Engineer: What is the target, and where does the binder sit on it?

Analyst: It is a GNAT family acetyltransferase from Bacillales. The binder, a nanobody, is modelled against a site where strands and helices meet. All structures and outcomes here are computed predictions, and none is a measurement.

Engineer: The target sequence is: MKIFHEVPNPREYLELRNCTKDEDMVKTALEHSIFSAIIRDDHSELIGMGRIIGDGGRFFQIVDVAVKPSEQDEEIKHMIMDEIMDFLRQNAPLGAEVLLMADVPSIPFYQTYGFHYTYPQSISLSKTL

The starting nanobody is: QVQLQESGGGLVQAGGSLRLSCAASGQTSRIGITGWFRQAPGKEREFVALISSTGDRTYYADSVQGRFTISRDNAETTVYLQMNSLKPEDTAVYYCAASGFTMLRPDILFNYWGQGTQVTVSS

Predicted complex (target, then binder):
Amino acid sequence: MKIFHEVPNPREYLELRNCTKDEDMVKTALEHSIFSAIIRDDHSELIGMGRIIGDGGRFFQIVDVAVKPSEQDEEIKHMIMDEIMDFLRQNAPLGAEVLLMADVPSIPFYQTYGFHYTYPQSISLSKTL
Amino acid sequence: QVQLQESGGGLVQAGGSLRLSCAASGQTSRIGITGWFRQAPGKEREFVALISSTGDRTYYADSVQGRFTISRDNAETTVYLQMNSLKPEDTAVYYCAASGFTMLRPDILFNYWGQGTQVTVSS
């Protein structure tokens, strides 16, 4: 397994995320990542990713933390988060907000990296367009 | 820490070519993008070219598009700027810069800078 600080191509991203979104929309989204880490196996296949979007100063949002199911998937997820947290320590200004939306089973995993609920002071709201 | 060292600057006649090199050392695994900026006397520093750490993506200023080529040698952590069809307007100190960001944009934070190398293009 090898880590790269790069974005995946749109096709392999769609395969990893199991989605059928437009490749052009995905290409635009990936190109606007301020940071992206990917993991490839020994056959150069994409097996894990994570990326950061935001303004580079005040707000950083971790999105697209995704790992191909395997016996090593928790190890791969930690490798991704370690790269993300190292980037933030080196490049995010003091006092910047780092946000993510976790599925419920993954909350304890992210809490080991110091993430916590914003509740009761705030809560996320969403709308699909 | 990342250290960057430029080389390959010099004097060349208009229409000529030069190749600049930027050697990176230290914690080079933290580099997401590398690029070239230049500063002519009395002017602000301006963007020239960017390359991703894998070499798969590049981005150029309009003023150098088609004349300059940025590339890298993945085995040696060295980035190159091939400058062809040089003009007197290309005269400047050329700086290598690197960022931990992976976004190919010149307006992001560049944490690491070289000392610069002089390029002079005579008429």

Numbering runs sequentially along each chain, with no antibody scheme. Which target residues form the site?

Analyst: F4, H5, E6, I34, F35 and S36 lie in strands, V7 and S33 in loops, and E31, D86, F87, Q90 and N91 in helices. Each step makes substitutions in the nanobody and is compared with the baseline, the best design so far.

Engineer: Will F101L, in CDR3, let the binder engage the target more strongly?

Analyst: No, far less strongly, by prediction. F101 rests against target I34, G56, F87 and N91, and with leucine the model finds no reliable placement for the binder. The smaller side chain probably cannot replace the ring's broad surface.

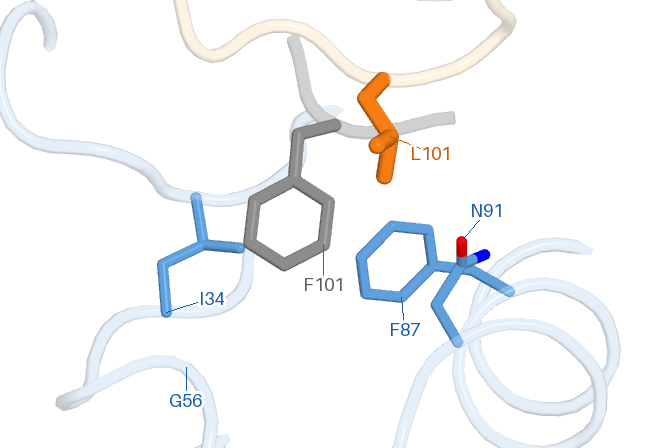
F101L near target I34, G56, F87 and N91, with the old side chain gray, the new one orange and the target's residues blue. Here and below, any dashes link polar atoms that lie close in one sampled model; the description keeps to bonds found in a majority of the models.

Engineer: Are D56G in CDR2, with G100E and M103K in CDR3, likely to hurt the interaction?

Analyst: Yes, the predicted harm is large. Binder D56 sits near the like-charged target E6, G100 grazes target F35, F87 and N91, and M103 lies against target H32 and I34. The variant has no dependable pose, and no single substitution can be blamed.

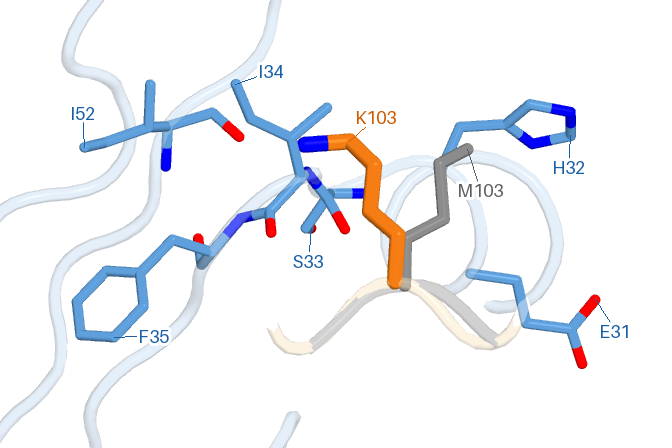
M103K, laid onto the earlier design's pose, near target H32, I34 and their neighbours.

Engineer: Claim: the S52L variant, changed in CDR2, and the baseline bind about equally. True or false?

Analyst: False; the variant is predicted to bind far worse. S52 hydrogen-bonds to target E6, and with leucine the placement becomes uncertain. Losing a hydroxyl and adding greasy bulk beside a carboxylate is a plausible cause.

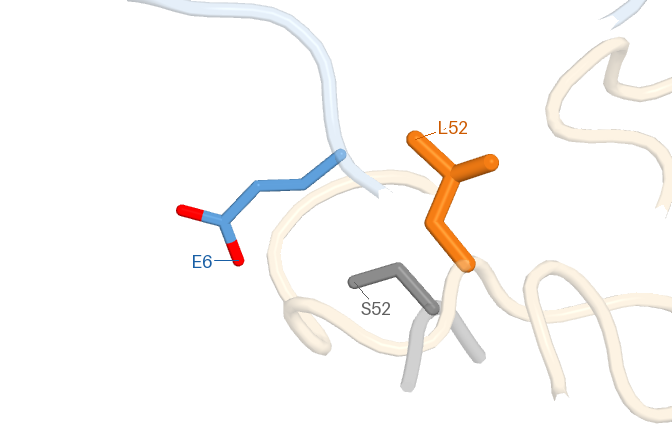
S52L beside target E6.

Engineer: Does binding survive T102Y in CDR3 intact?

Analyst: No, predicted binding weakens sharply. T102 lies against target H5 and F35, pairs backbone to backbone with I34, and hydrogen-bonds to the backbone of S36. Tyrosine yields no trustworthy pose, perhaps because its hydroxyl sits at the end of a ring too large for this spot.

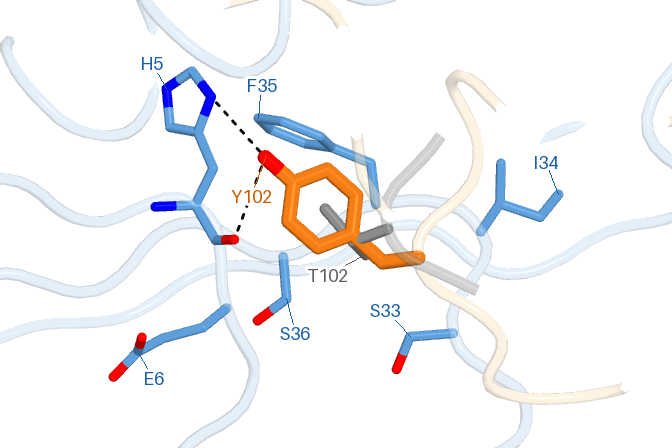
T102Y near target H5, I34, F35 and S36.

Engineer: Evaluate G100E alone against the baseline.

Analyst: It is predicted to outperform the baseline by a wide margin. Where glycine only skims the target, glutamate leans on target F87 and hydrogen-bonds to N91. Reaching that helix with a side chain seems to outweigh the loss of binder R30's hydrogen bond to target Q90. G100E joins the baseline.

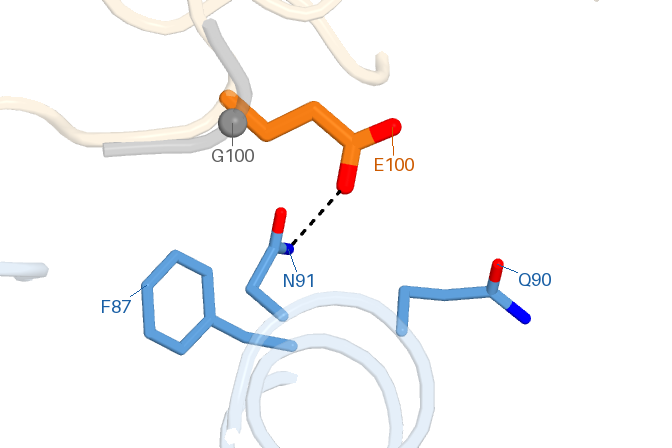
G100E near target F87, Q90 and N91.

Engineer: Will D56G and M103K, with I108T in CDR3, strengthen engagement?

Analyst: No, the prediction is far weaker engagement. The first two alter the neighbours of target E6 and of H32 and I34, while I108 has no lasting target contact. The model cannot settle on a pose, and the old contacts do not reveal why.

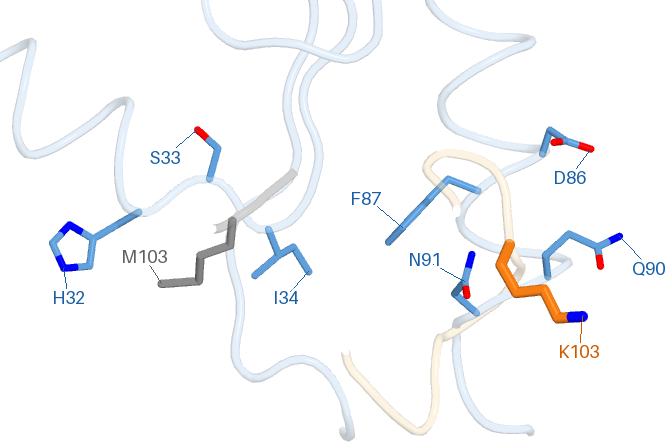
M103K, laid onto the earlier design's pose, with target residues including H32, S33 and I34.

Engineer: Is combining S29T in CDR1, T54V in CDR2 and F101T likely to hurt?

Analyst: Yes, badly, according to the model, which leaves the pose unresolved. S29 only brushes target H5, but T54 hydrogen-bonds to target E6, which valine's side chain cannot do. F101T also removes the ring from target I34, F87 and N91. Either loss could be responsible.

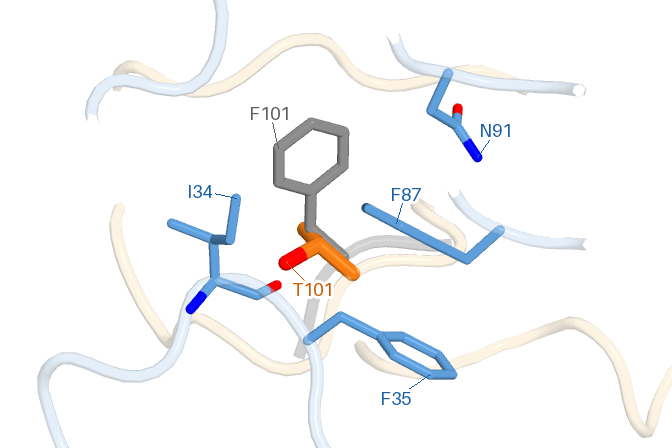
F101T, laid onto the earlier design's pose, near target I34, F35, F87 and N91.

Engineer: True or false: a variant with R30Y in CDR1, plus T54V and R57Q in CDR2, binds about as well as the baseline.

Analyst: False; its predicted binding is much worse. R30 forms a salt bridge with target D86, R57 forms one with target E6, and T54 hydrogen-bonds to E6. The replacements lack those charges and that hydroxyl, which may together explain why no convincing complex emerges.

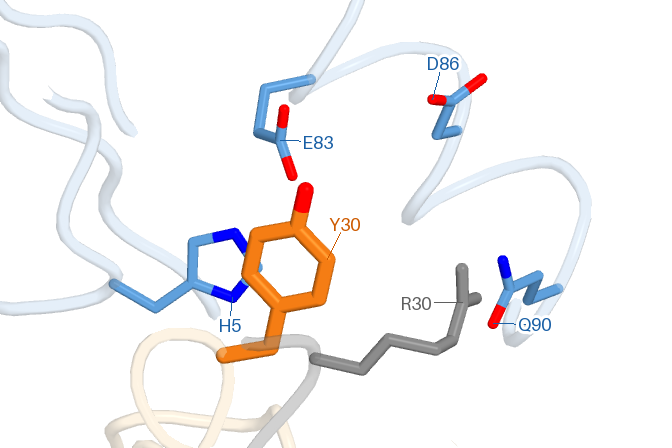
R30Y near target H5, E83, D86 and Q90.

Engineer: Does binding come through R57F intact?

Analyst: No, it is predicted to weaken greatly. Phenylalanine still lies against target E6, but arginine's salt bridge to E6 and its contact with V7 are gone. This suggests that covering the glutamate is a poor substitute for pairing with its charge.

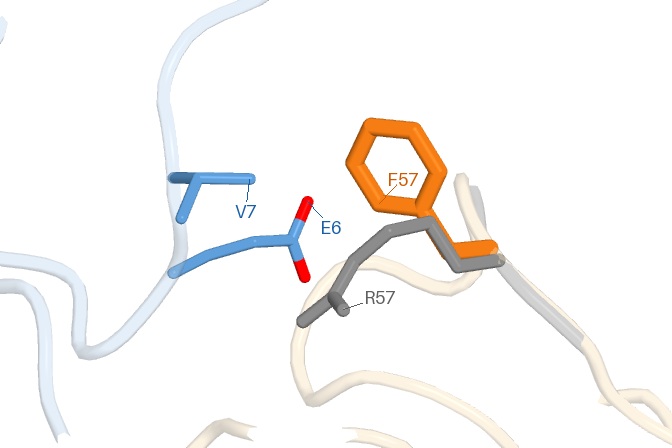
R57F near target E6 and V7.

Engineer: How do S29G, R57S and E100S together compare with the baseline?

Analyst: They are expected to underperform it by far, with no credible pose. S29 has little contact to lose, but serine at 57 cannot form the salt bridge to target E6. Serine at 100 is probably too short to reach target F87 and N91 as glutamate does. Their separate effects are unknown.

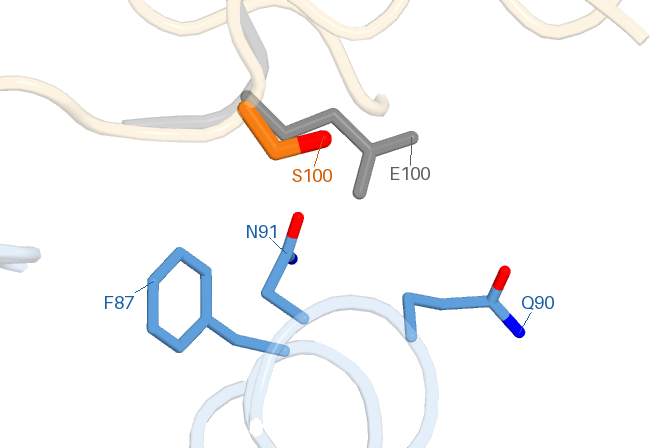
E100S near target F87, Q90 and N91.

Engineer: Will S52P and S53F in CDR2, with N111T in CDR3, give a stronger hold?

Analyst: No, a far weaker one is predicted, and the placement is unreliable. All three original residues make hydrogen bonds: S52 to target E6, S53 to the backbone of target H5, and N111 to target N91. Removing hydroxyls and shortening the asparagine could disrupt these, and proline may also distort the loop.

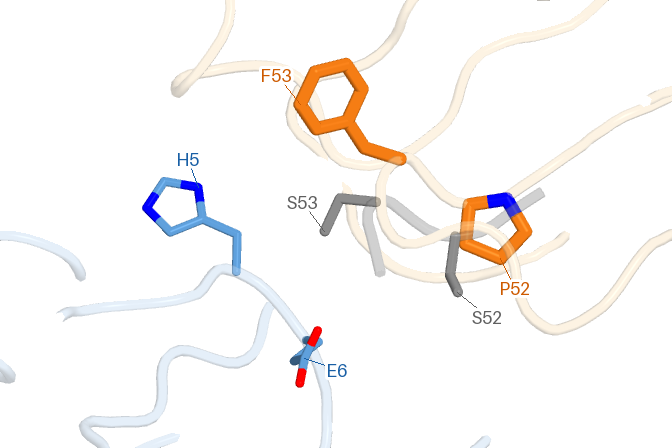
S52P and S53F near target H5 and E6.

Engineer: Are M103K, I108T and L109Y, all in CDR3, likely to hurt?

Analyst: No, they are predicted to help, and all three enter the baseline. The contacts do not explain the gain. K103 only grazes target E31, S33 and I34, where methionine sat against H32 and I34. Position 108 still has no lasting contact, Y109 loses leucine's faint touch on target N91, and E100 no longer leans on target F87.

None earns individual credit. Still, M103K is tolerated here, which shifts suspicion toward D56G in the earlier steps that contained both.

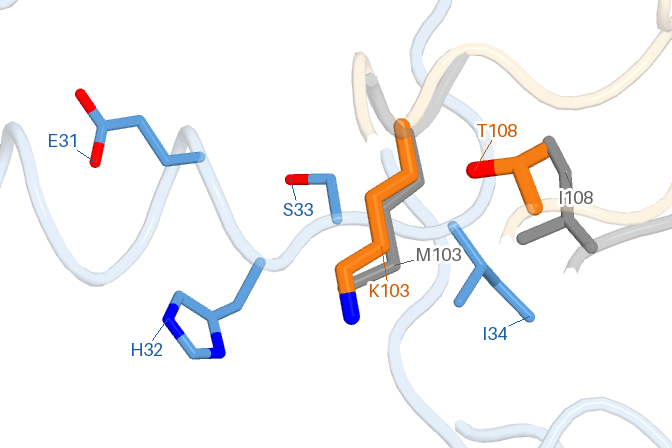
M103K and I108T, with target E31, H32, S33 and I34.

Engineer: Claim: D56R, E100S and T102V together leave binding about equal. True or false?

Analyst: False; the model predicts much worse binding and cannot place the binder with confidence. Arginine at 56 might seem a natural partner for target E6. However, the same variant shortens E100, which hydrogen-bonds to target N91, and removes the hydroxyl of T102 near target S36, so the charge reversal cannot be judged alone.

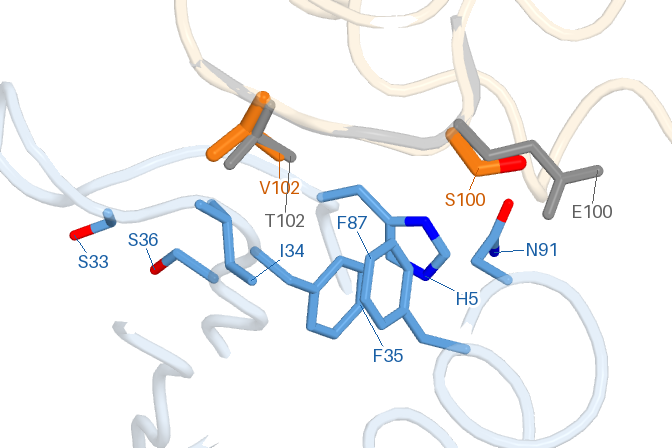
T102V and E100S, with target residues including I34, S36, F87 and N91.

Engineer: Does binding survive R30K, F101V and K103R?

Analyst: No, it falls steeply in the prediction, with no settled pose. R30K keeps the charge that pairs with target D86, though with less reach, and K103R keeps the charge at a marginal contact. Losing the ring against target I34, F87 and N91 is the likeliest cause, given the F101L result, but it is not isolated.

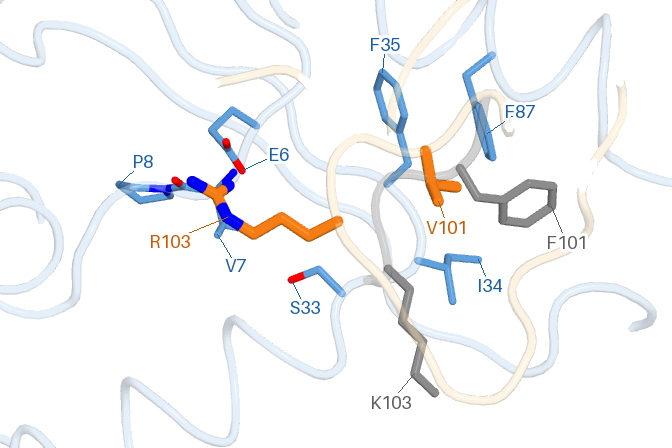
K103R and F101V, laid onto the earlier design's pose, with target residues including S33, I34, F35 and F87.

Engineer: Evaluate R57H against the baseline.

Analyst: It is expected to fall far short. Histidine just brushes target E6, losing the salt bridge and the V7 contact. It is shorter than arginine and mostly neutral, so this again points to a need for a long, positive side chain.

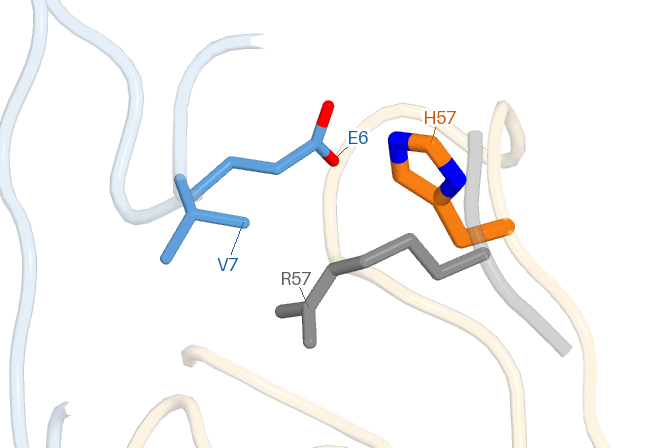
R57H near target E6 and V7.

Engineer: Will D56I let the binder engage more strongly?

Analyst: No, much less strongly, the model predicts. Isoleucine removes the like charge near target E6, yet the pose becomes uncertain. The contacts do not account for this. Aspartate may help shape CDR2, which would also fit the results with glycine and arginine.

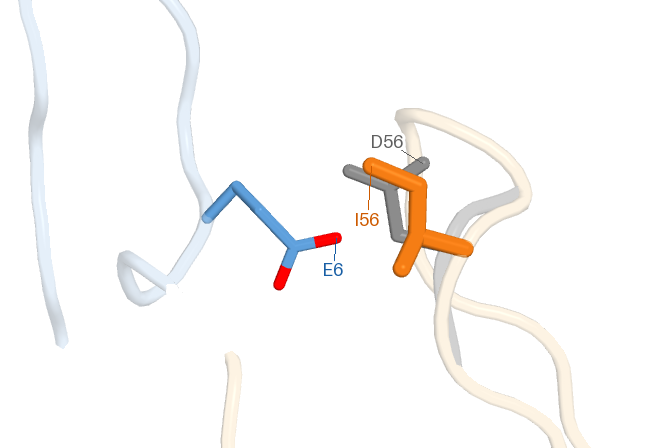
D56I, laid onto the earlier design's pose, near target E6.

Engineer: Is F101Y likely to hurt the interaction?

Analyst: Yes, severely, by prediction. Tyrosine keeps the ring that meets target I34, F87 and N91, but no reliable pose remains. There may be no room or partner for its hydroxyl. Since smaller replacements also fare poorly, the site seems closely fitted to phenylalanine.

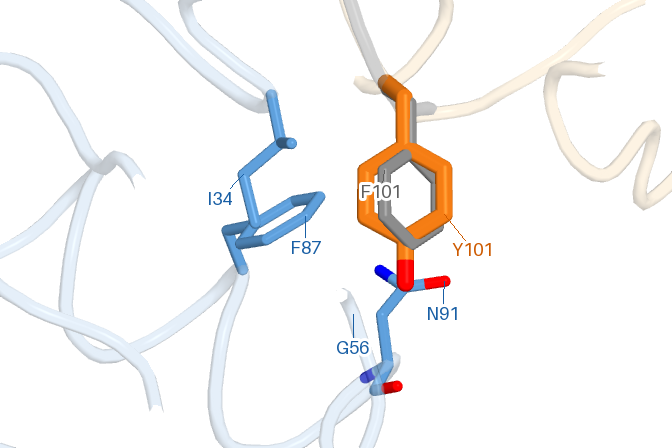
F101Y, laid onto the earlier design's pose, near target I34, G56, F87 and N91.

Engineer: True or false: the T102I variant and the baseline bind about equally.

Analyst: False; the variant is computed to bind far worse. Isoleucine keeps the backbone pairing with target I34 and the contacts with H5 and F35, and also presses against E6, S33 and S36. But the hydrogen bond to the S36 backbone disappears. Extra contact apparently cannot replace a small, well-placed hydroxyl.

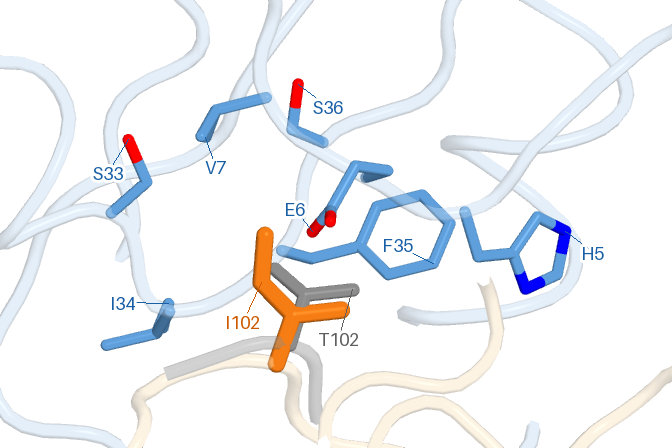
T102I near target H5, E6, S33, I34, F35 and S36.

Engineer: Which design is best overall?

Analyst: The one carrying G100E, M103K, I108T and L109Y. It is predicted to bind far better than the start, with a confidently modelled interface.

Its sequence is: QVQLQESGGGLVQAGGSLRLSCAASGQTSRIGITGWFRQAPGKEREFVALISSTGDRTYYADSVQGRFTISRDNAETTVYLQMNSLKPEDTAVYYCAASEFTKLRPDTYFNYWGQGTQVTVSS

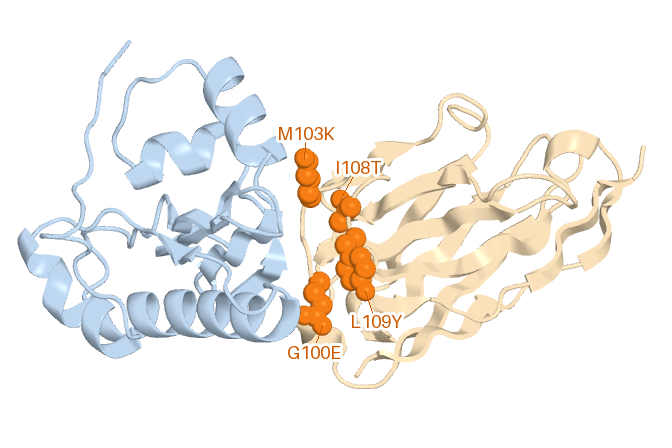
The final complex, with the target pale blue, the binder pale orange and the side chains that differ from the start as orange spheres.

Engineer: What does this target want from a binder?

Analyst: Around target E6, the predictions favor small hydroxyl side chains and a long positive one: binder S52 and T54 hydrogen-bond to it, R57 supplies the salt bridge, and S53 holds the neighbouring H5 backbone. In CDR3 they favor threonine at 102 against the target's I34 to S36 strand, phenylalanine at 101 against I34, F87 and N91, and glutamate at 100 reaching N91. Binder N111 also bonds to N91, and R30 pairs with target D86, though these two, like S53 and T54, are never changed alone.

Positions 103, 108 and 109 appear to have more freedom. The predictions argue against resizing F101 or giving it a hydroxyl, adding bulk at 52 or 102, removing the charge at 57, and replacing binder D56 merely because it sits near a like charge.